Biochemist: The target is Protein E6, with this sequence: MSEENPCPRNIFLLCKEYGLELEDLRLLCVWCKRPLSEADIWAFAIKELFVVWRKGFPFGACGKCLIAAGKLRQYRHWHYSCYGDTVETETGIPIPQLFMRCYICHKPLSWEEKEALLVGNKRFHNISGRWTGHCMNCGSSCTATDPASRTLH

The starting minibinder is: SNMSEEEKKAEVERLVDFLDGRAELILSTIESERERREFIRDFRRSVRGALSLNSLDAKIRRLRSLAIKFRNYMKKLVAGIPKEIKKQDEENQ

Modelled complex:
């Protein structure tokens, strides 16, 4: 049998293809090659992360490697940061409708989280050509950045 | 003394916005509350020092130098990341 996408990137579709429940799925981390713990599997699913296929073998990402890879991506592939009005102008998409992930924990941002960044006059970050911001939980560690420097002369 | 005073003022504002965005990324990598407070204090002092310079050209040079300092700081923070992650990042980009 042949499909247009023979290697599903959705973790639930992967389970369906192989007749597994999520609790029975065993994935290796694409980076450290160790088995994902049950908690890592659930976090991977909840964060809507995509299965990575290498030579026909599926991989996920464990929490530790995901954080480390995010830090590296920030260093190597950060393009710029700006406020949401600029993001909307450049993409042509209103912020509530623009898909974004947290650049720290990588979960998808809810419309409420994106709105909080707008109301709080926080910046969005372009990393690897994608717009990102911090989620509510991760934002508590970053809230000390003061936008008052925007008014300096 | 330069013909495009308005363009230089805009460049200063752009550089400050750029540095603020970069500073948020750096803060996201610092786990220690004390280190975060020290970084914020040092950042604000550096920007204020640059903005107190007498010429727009001097302000721009100092702000651009600070941008290089931030990139070097991030380089140190990622130096300990395992080689496999670095290798696969290169392959995936």
């Amino acid at each position: 049998m042949s499909e247009e996408n023979p290697c599903p990137r959705n973790i639930f579709l992967l389970c369906k293809e192989y007749g597994l429940e999520l609790e029975d799925l065993r994935l290796l981390c694409v980076w450290c090659k160790r088995p994902l713990s049950e908690a890592d599997i659930w976090a991977f699913a909840i964060k809507e992360l995509f299965v990575v296929w290498r030579k026909g073998f599926p991989f996920g990402a464990c929490g530790k490697c995901l954080i480390a890879a995010g830090k590296l991506r920030q260093y190597r592939h950060w393009h710029y940061s700006c406020y949401g009005d600029t993001v909307e102008t450049e993409t042509g998409i209103p912020i509530p409708q623009l898909f974004m992930r947290c650049y720290i924990c990588h979960k998808p941002l809810s419309w409420e989280e994106k709105e909080a960044l707008l109301v709080g006059n926080k910046r969005f970050h372009n990393i690897s050509g994608r717009w990102t911001g911090h989620c509510m939980n991760c934002g508590s560690s970053c809230t000390a950045t003061d936008p008052a420097s925007r008014t300096l002369h | 003394s330069n013909m495009s005073e308005e363009e230089k003022k805009a460049e200063v504002e752009r550089l400050v916005d750029f540095l603020d965005g970069r500073a948020e990324l750096i803060l996201s990598t610092i786990e220690s509350e004390r280190e975060r407070r020290e970084f914020i204090r040092d950042f604000r002092r550096s920007v204020r020092g640059a903005l107190s310079l007498n010429s727009l050209d001097a302000k721009i040079r100092r702000l651009r130098s600070l941008a290089i300092k931030f990139r070097n700081y991030m380089k140190k923070l990622v130096a300990g990341i395992p080689k496999e992650i670095k290798k696969q990042d290169e392959e995936n980009q």

Structural biologist: Every structure and effect discussed here comes from a computed prediction of the interface, not from a measurement.

Biochemist: For the first trial, could you tell me whether D17Q/F18M makes this a weaker binder?

Structural biologist: Not weaker; it is predicted to be much stronger, in fact. Both substitutions lie in helix 1. Binder Q17 makes a hydrogen bond to target R123 where the aspartate had a salt bridge, and M18 takes over the phenylalanine's contact with target W78. Binder E24 also gains a salt bridge to R123, so removing one acid may free that arginine to pair with another. Neither substitution can be credited alone, and the pair becomes the baseline.

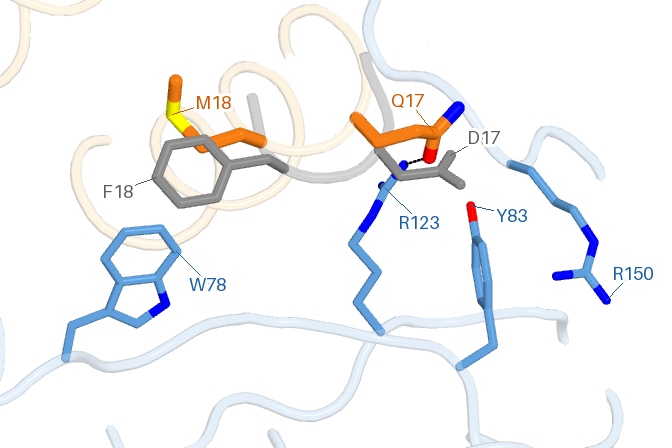
D17Q/F18M near target W78, Y83, R123 and R150, with old side chains gray, new ones orange and target residues blue. Throughout, dashed lines are the polar contacts of just the one model drawn; the discussion ignores those that don't recur across predictions.

Biochemist: Does I85M leave binding unchanged?

Structural biologist: No, predicted binding goes down. In helix 4, I85 rests against target W31, C65 and A69. Methionine keeps these and reaches A68, but binder V78 loses contact with target L72, and binder S28 its hydrogen bond to target Q74. The compact, branched isoleucine may seat the binder better, and it stays.

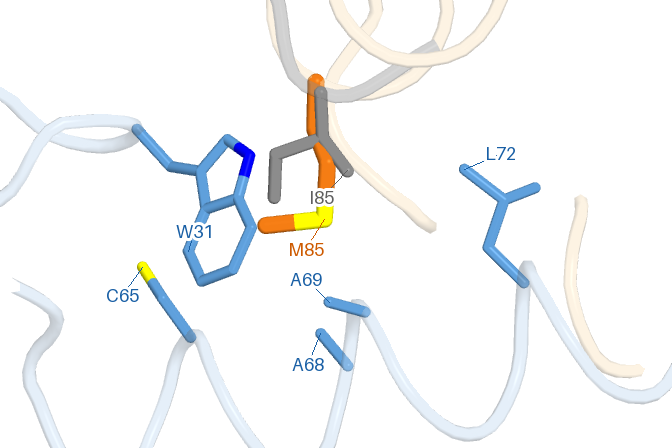
I85M with target W31, C65, A68, A69 and L72.

Biochemist: Judge the I81S variant: does binding drop?

Structural biologist: Yes, it drops sharply in the prediction. I81, in the loop before helix 4, lies against target A68 and L72. With serine, the binder cannot be placed reliably, so its contacts are unknown. A small polar side chain probably cannot cover that hydrophobic patch.

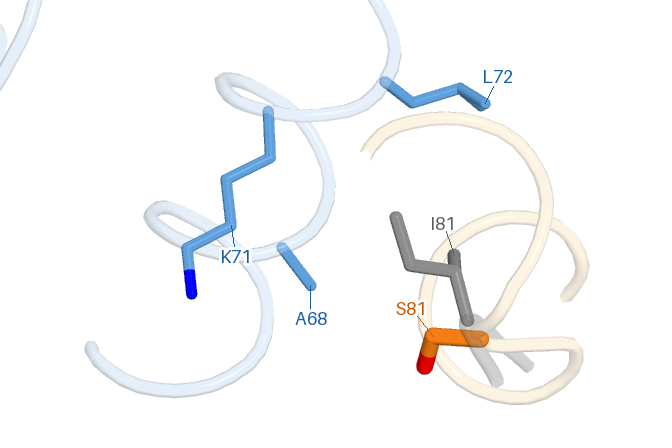
I81S laid onto the baseline pose, beside target A68, K71 and L72.

Biochemist: Would you classify F43D as affinity-enhancing, affinity-reducing or neutral?

Structural biologist: Strongly affinity-reducing, as modelled. The F43 ring in helix 2 touches target L152 and H153, whereas the aspartate variant has no dependable binding arrangement. A charge may be costly in this nonpolar setting, either at the interface or within the binder's own fold.

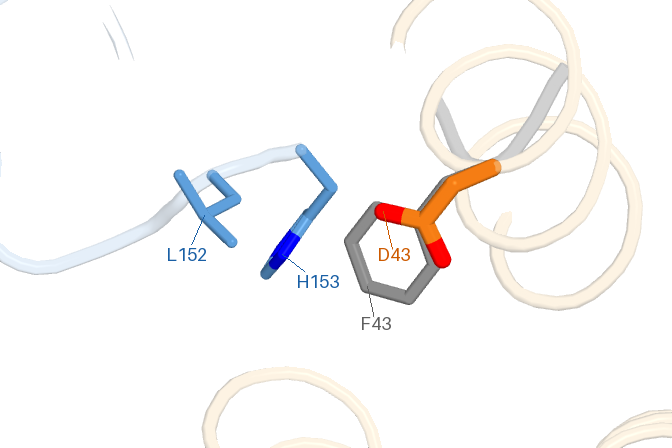
F43D overlaid on the baseline pose, with target L152 and H153.

Biochemist: Is binding better after L25E, or not?

Structural biologist: Not better; it is predicted to be far worse. L25 in helix 1 nestles among the rings of target W78, Y103 and H125. Glutamate leaves the binder's position uncertain, plausibly because burying a carboxylate among those rings strips away its water with little in return.

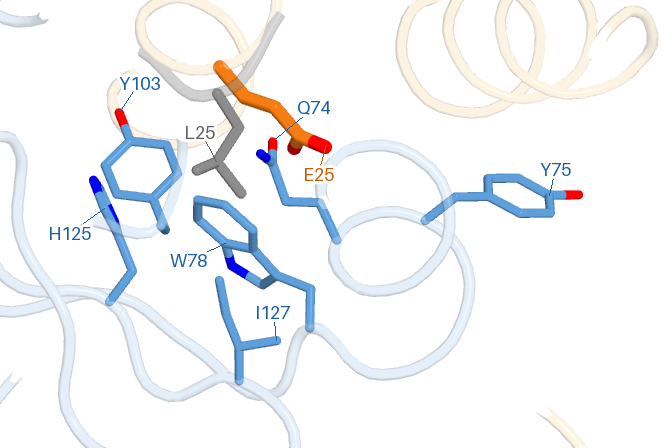
L25E among target residues including W78, Y103 and H125.

Biochemist: Does V47S strengthen binding?

Structural biologist: No, computed binding stays about the same. This helix 2 position swaps a contact with target H153 for one with R150, while binder R44 and R48 lose hydrogen bonds to the backbone of the target's tail. Those tail contacts seem to matter little. The baseline keeps valine.

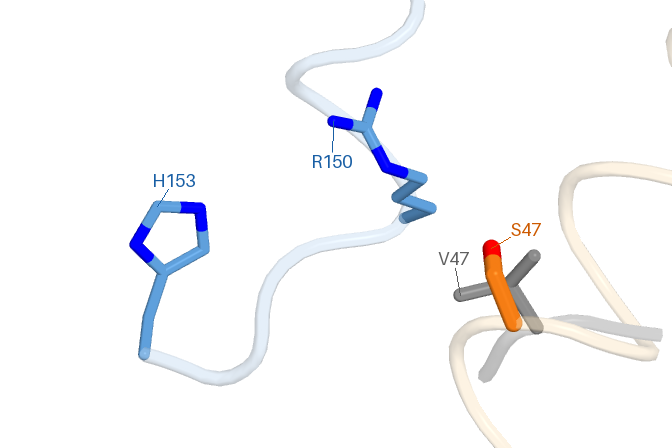
V47S with target R150 and H153.

Biochemist: I wonder whether K86Y makes it a weaker binder.

Structural biologist: Not weaker, just about equivalent in the prediction. Tyrosine in helix 4 leans on target L72 and R76 as lysine does, though the backbone hydrogen bond to R76 goes. Either a ring or lysine's hydrocarbon stem can apparently supply that packing. Lysine stays.

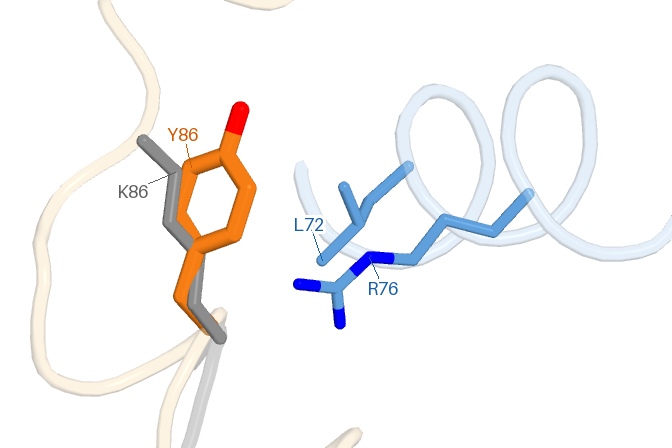
K86Y beside target L72 and R76.

Biochemist: Is binding unchanged by E24Q?

Structural biologist: No, modelled binding goes down a long way. E24 in helix 1 forms a salt bridge with target R123 and a hydrogen bond with target H125. Glutamine holds no lasting contact, the binder shifts, and its Q17 and S28 lose their hydrogen bonds too. Since the two side chains are similar in size, the negative charge is probably what anchors this region.

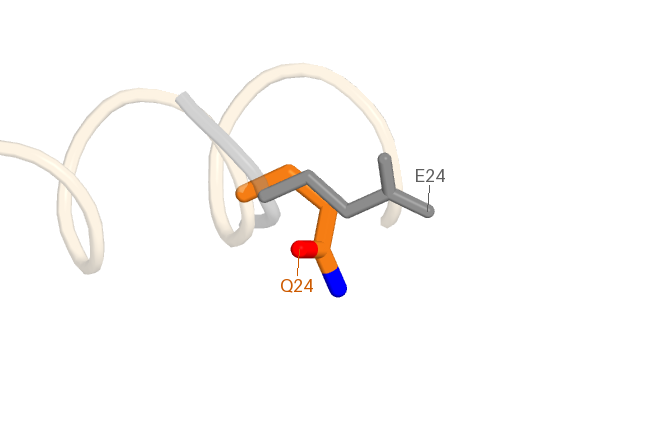
E24Q with the old binder laid onto the new pose, where no target residue is near enough to draw.

Biochemist: Take the V47N/D89L trial: does binding drop?

Structural biologist: No, it is predicted to hold steady. N47 in helix 2 finds no consistent partner. In helix 4, L89 retains the aspartate's contact with target L72 but gives up its salt bridge to R76 and hydrogen bond to H77. Those polar links may be dispensable, although the substitutions could offset each other. Neither is kept.

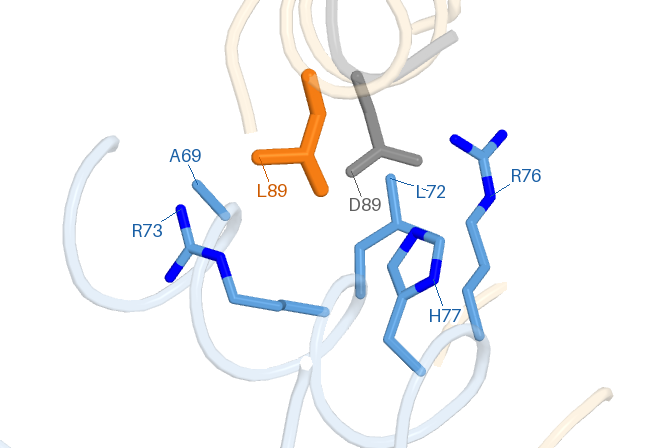
D89L with target A69, L72, R73, R76 and H77.

Biochemist: Is Q88M affinity-enhancing, affinity-reducing or neutral?

Structural biologist: Affinity-enhancing, by the prediction. Q88 in helix 4 hydrogen-bonds to target W31 and the backbone of V30. Methionine forfeits those bonds and lies against both residues. Covering a valine and a tryptophan with nonpolar surface is presumably worth more than hydrogen bonds that water could also supply. Q88M joins the baseline.

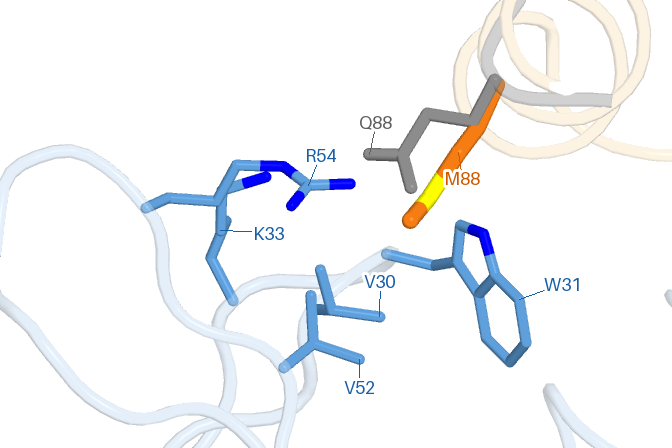
Q88M with target V30, W31, K33, V52 and R54.

Biochemist: Is binding better after M74H, or not?

Structural biologist: Better, yes, by a large predicted margin. Binder H74, in helix 3, touches target Q74 and Y75 just as methionine does. Elsewhere, binder I81 gains contact with target K71, and binder D20 lets go of the target's tail. A flat, polar ring may suit the neighbouring amide and tyrosine, but the contacts alone don't explain so large a gain. M74H is carried forward.

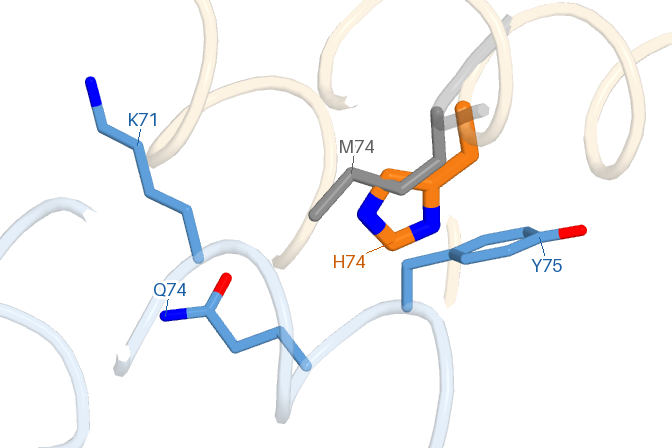
M74H beside target K71, Q74 and Y75.

Biochemist: Does Q17G/F43V strengthen binding?

Structural biologist: No, expected binding stays about the same. G17 in helix 1 only grazes target R123, losing the hydrogen bond, and binder E24 loses its salt bridge to that arginine. So that bridge alone is unlikely to explain the need for glutamate. In helix 2, F43 has no persistent target contact in this baseline, and neither does valine. The pair is not adopted.

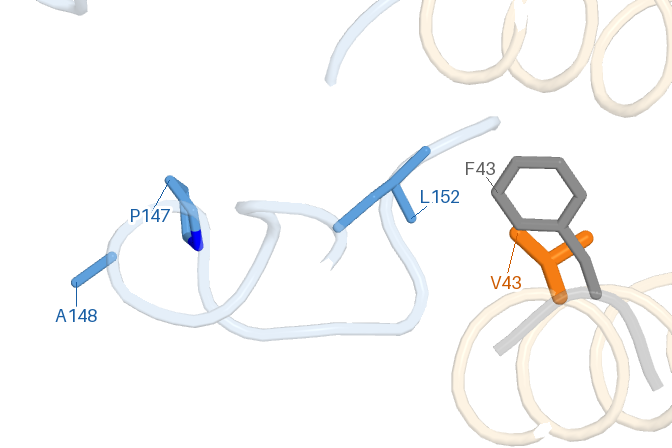
F43V with target P147, A148 and L152.

Biochemist: Could you tell me if H74R makes a weaker binder?

Structural biologist: Yes, a much weaker one, as predicted. Arginine still touches target Y75, but replaces histidine's packing against target Q74 with a hydrogen bond to its backbone. Binder T29 loses a backbone hydrogen bond to target K71, and binder V78 loses contact with that lysine. A long, positive side chain may fit poorly so near K71.

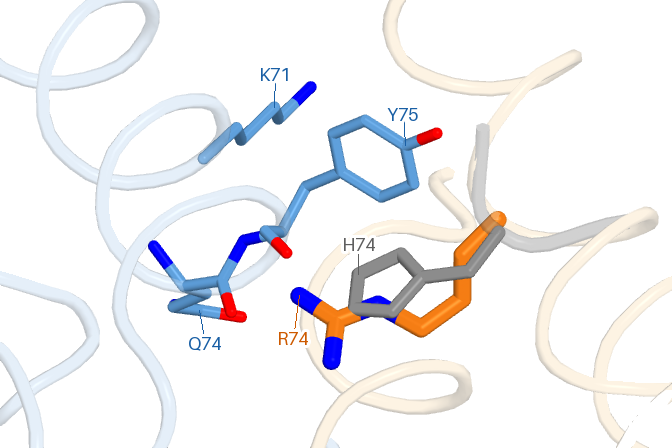
H74R with target K71, Q74 and Y75.

Biochemist: Does D20Q/L25Y leave binding as it is?

Structural biologist: No, computed binding falls steeply. In the baseline's helix 1, D20 forms a salt bridge with target R123, and L25 fits among target Q74, W78, Y103 and H125. The variant yields no trustworthy placement. Lost charge, crowding by the larger tyrosine, or both could be responsible; this trial cannot separate them.

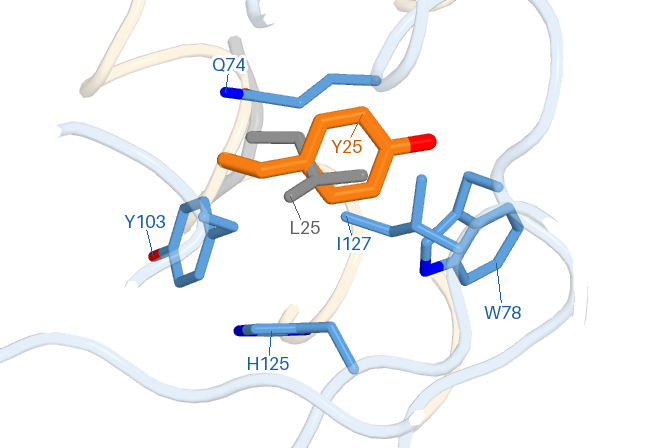
L25Y among target Q74, W78, Y103, H125 and I127.

Biochemist: Judge F43K: does binding drop?

Structural biologist: Yes, the predicted drop is large. Neither side chain keeps a stable hold on the target, yet the binder moves, losing links to target R123, K71 and R76. Direct contacts don't account for this. With aspartate also harmful and valine tolerated in a paired substitution, I infer that hydrophobic character at position 43 supports the binder's own structure.

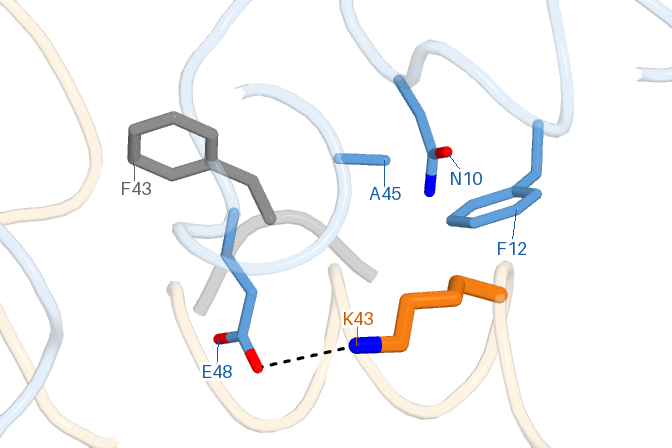
F43K with the old binder laid onto the new pose, near target N10, F12, A45 and E48.

Biochemist: How would you classify E84H: enhancing, reducing or neutral?

Structural biologist: Neutral for predicted affinity. E84 in helix 4 only brushes target W31. Histidine settles against that ring, but binder I81 loses contact with target A68, so the gain and loss may cancel. The baseline keeps glutamate.

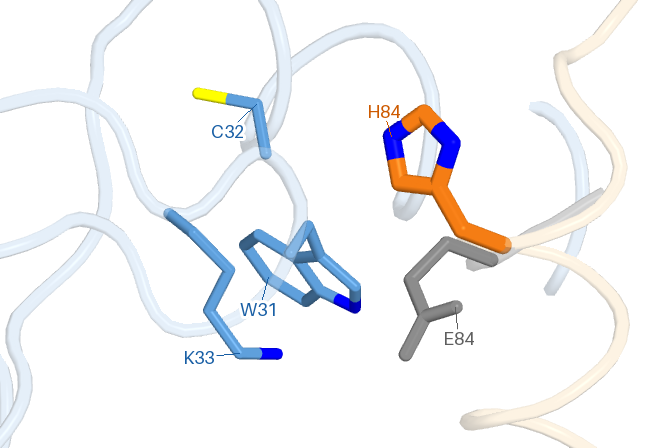
E84H with target W31, C32 and K33.

Biochemist: Is binding better with H74S, or not?

Structural biologist: Not better; it is modelled as far worse. Serine reaches target Y75 but not Q74, and binder T29 again loses its backbone hydrogen bond to target K71. Serine is probably too small to fill the site. Taken with methionine and arginine, this suggests that histidine's particular shape counts for more than size or polarity alone.

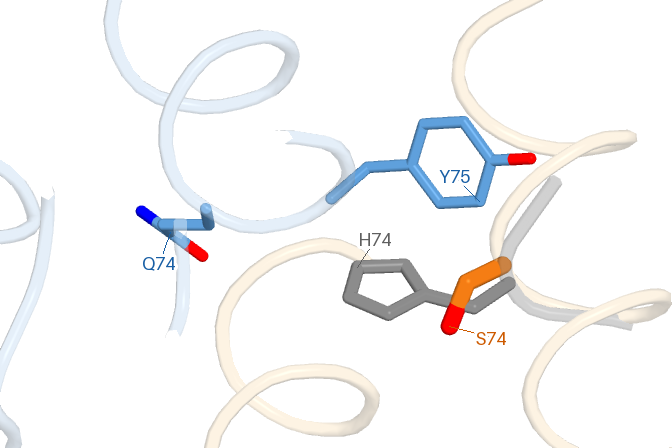
H74S beside target Q74 and Y75.

Biochemist: Does S28T strengthen binding?

Structural biologist: No, predicted binding is much the same. Threonine in helix 1 preserves serine's hydrogen bond to target Q74 and contact with I104, and also reaches Y103, while binder T29 loses its backbone hydrogen bond to target K71. The shared hydroxyl seems to do the same job, with no net benefit from the methyl group. Serine stays.

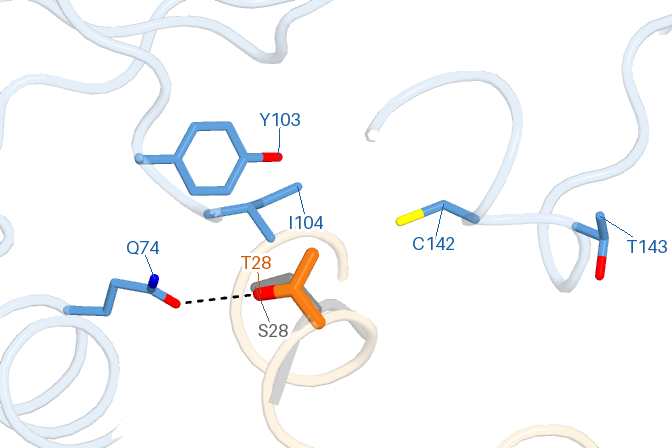
S28T with target Q74, Y103, I104, C142 and T143.

Biochemist: Which design comes out best overall?

Structural biologist: The one carrying D17Q/F18M/M74H/Q88M, which is predicted to bind far better than the starting design, with a confidently modelled interface.

Its sequence is: SNMSEEEKKAEVERLVQMLDGRAELILSTIESERERREFIRDFRRSVRGALSLNSLDAKIRRLRSLAIKFRNYHKKLVAGIPKEIKKMDEENQ

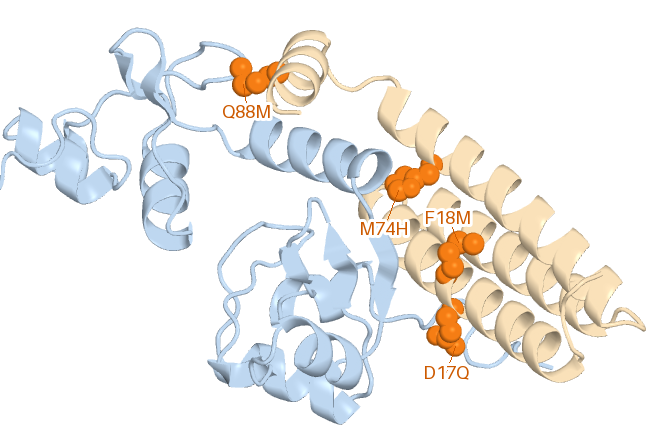
The whole final complex, with the target pale blue, the binder pale orange and side chains that differ from the start as orange spheres.

Biochemist: What does this target want from a binder?

Structural biologist: The predictions favor well-fitted nonpolar side chains: binder L25 among target W78, Y103 and H125, binder I81 on target A68 and L72, and binder I85 and M88 around target W31. They also favor histidine at binder position 74, against target Q74 and Y75, and glutamate at position 24, facing target R123 and H125. Binder Q17 and M18 help as a pair, although the hydrogen bond from Q17 appears dispensable. Binder positions 28, 47, 84, 86 and 89 tolerate the substitutions tried.

On the same predictions, a binder should avoid charge at 25 or 43, serine at 81, methionine at 85, glutamine at 24, arginine or serine at 74, and the combination D20Q/L25Y.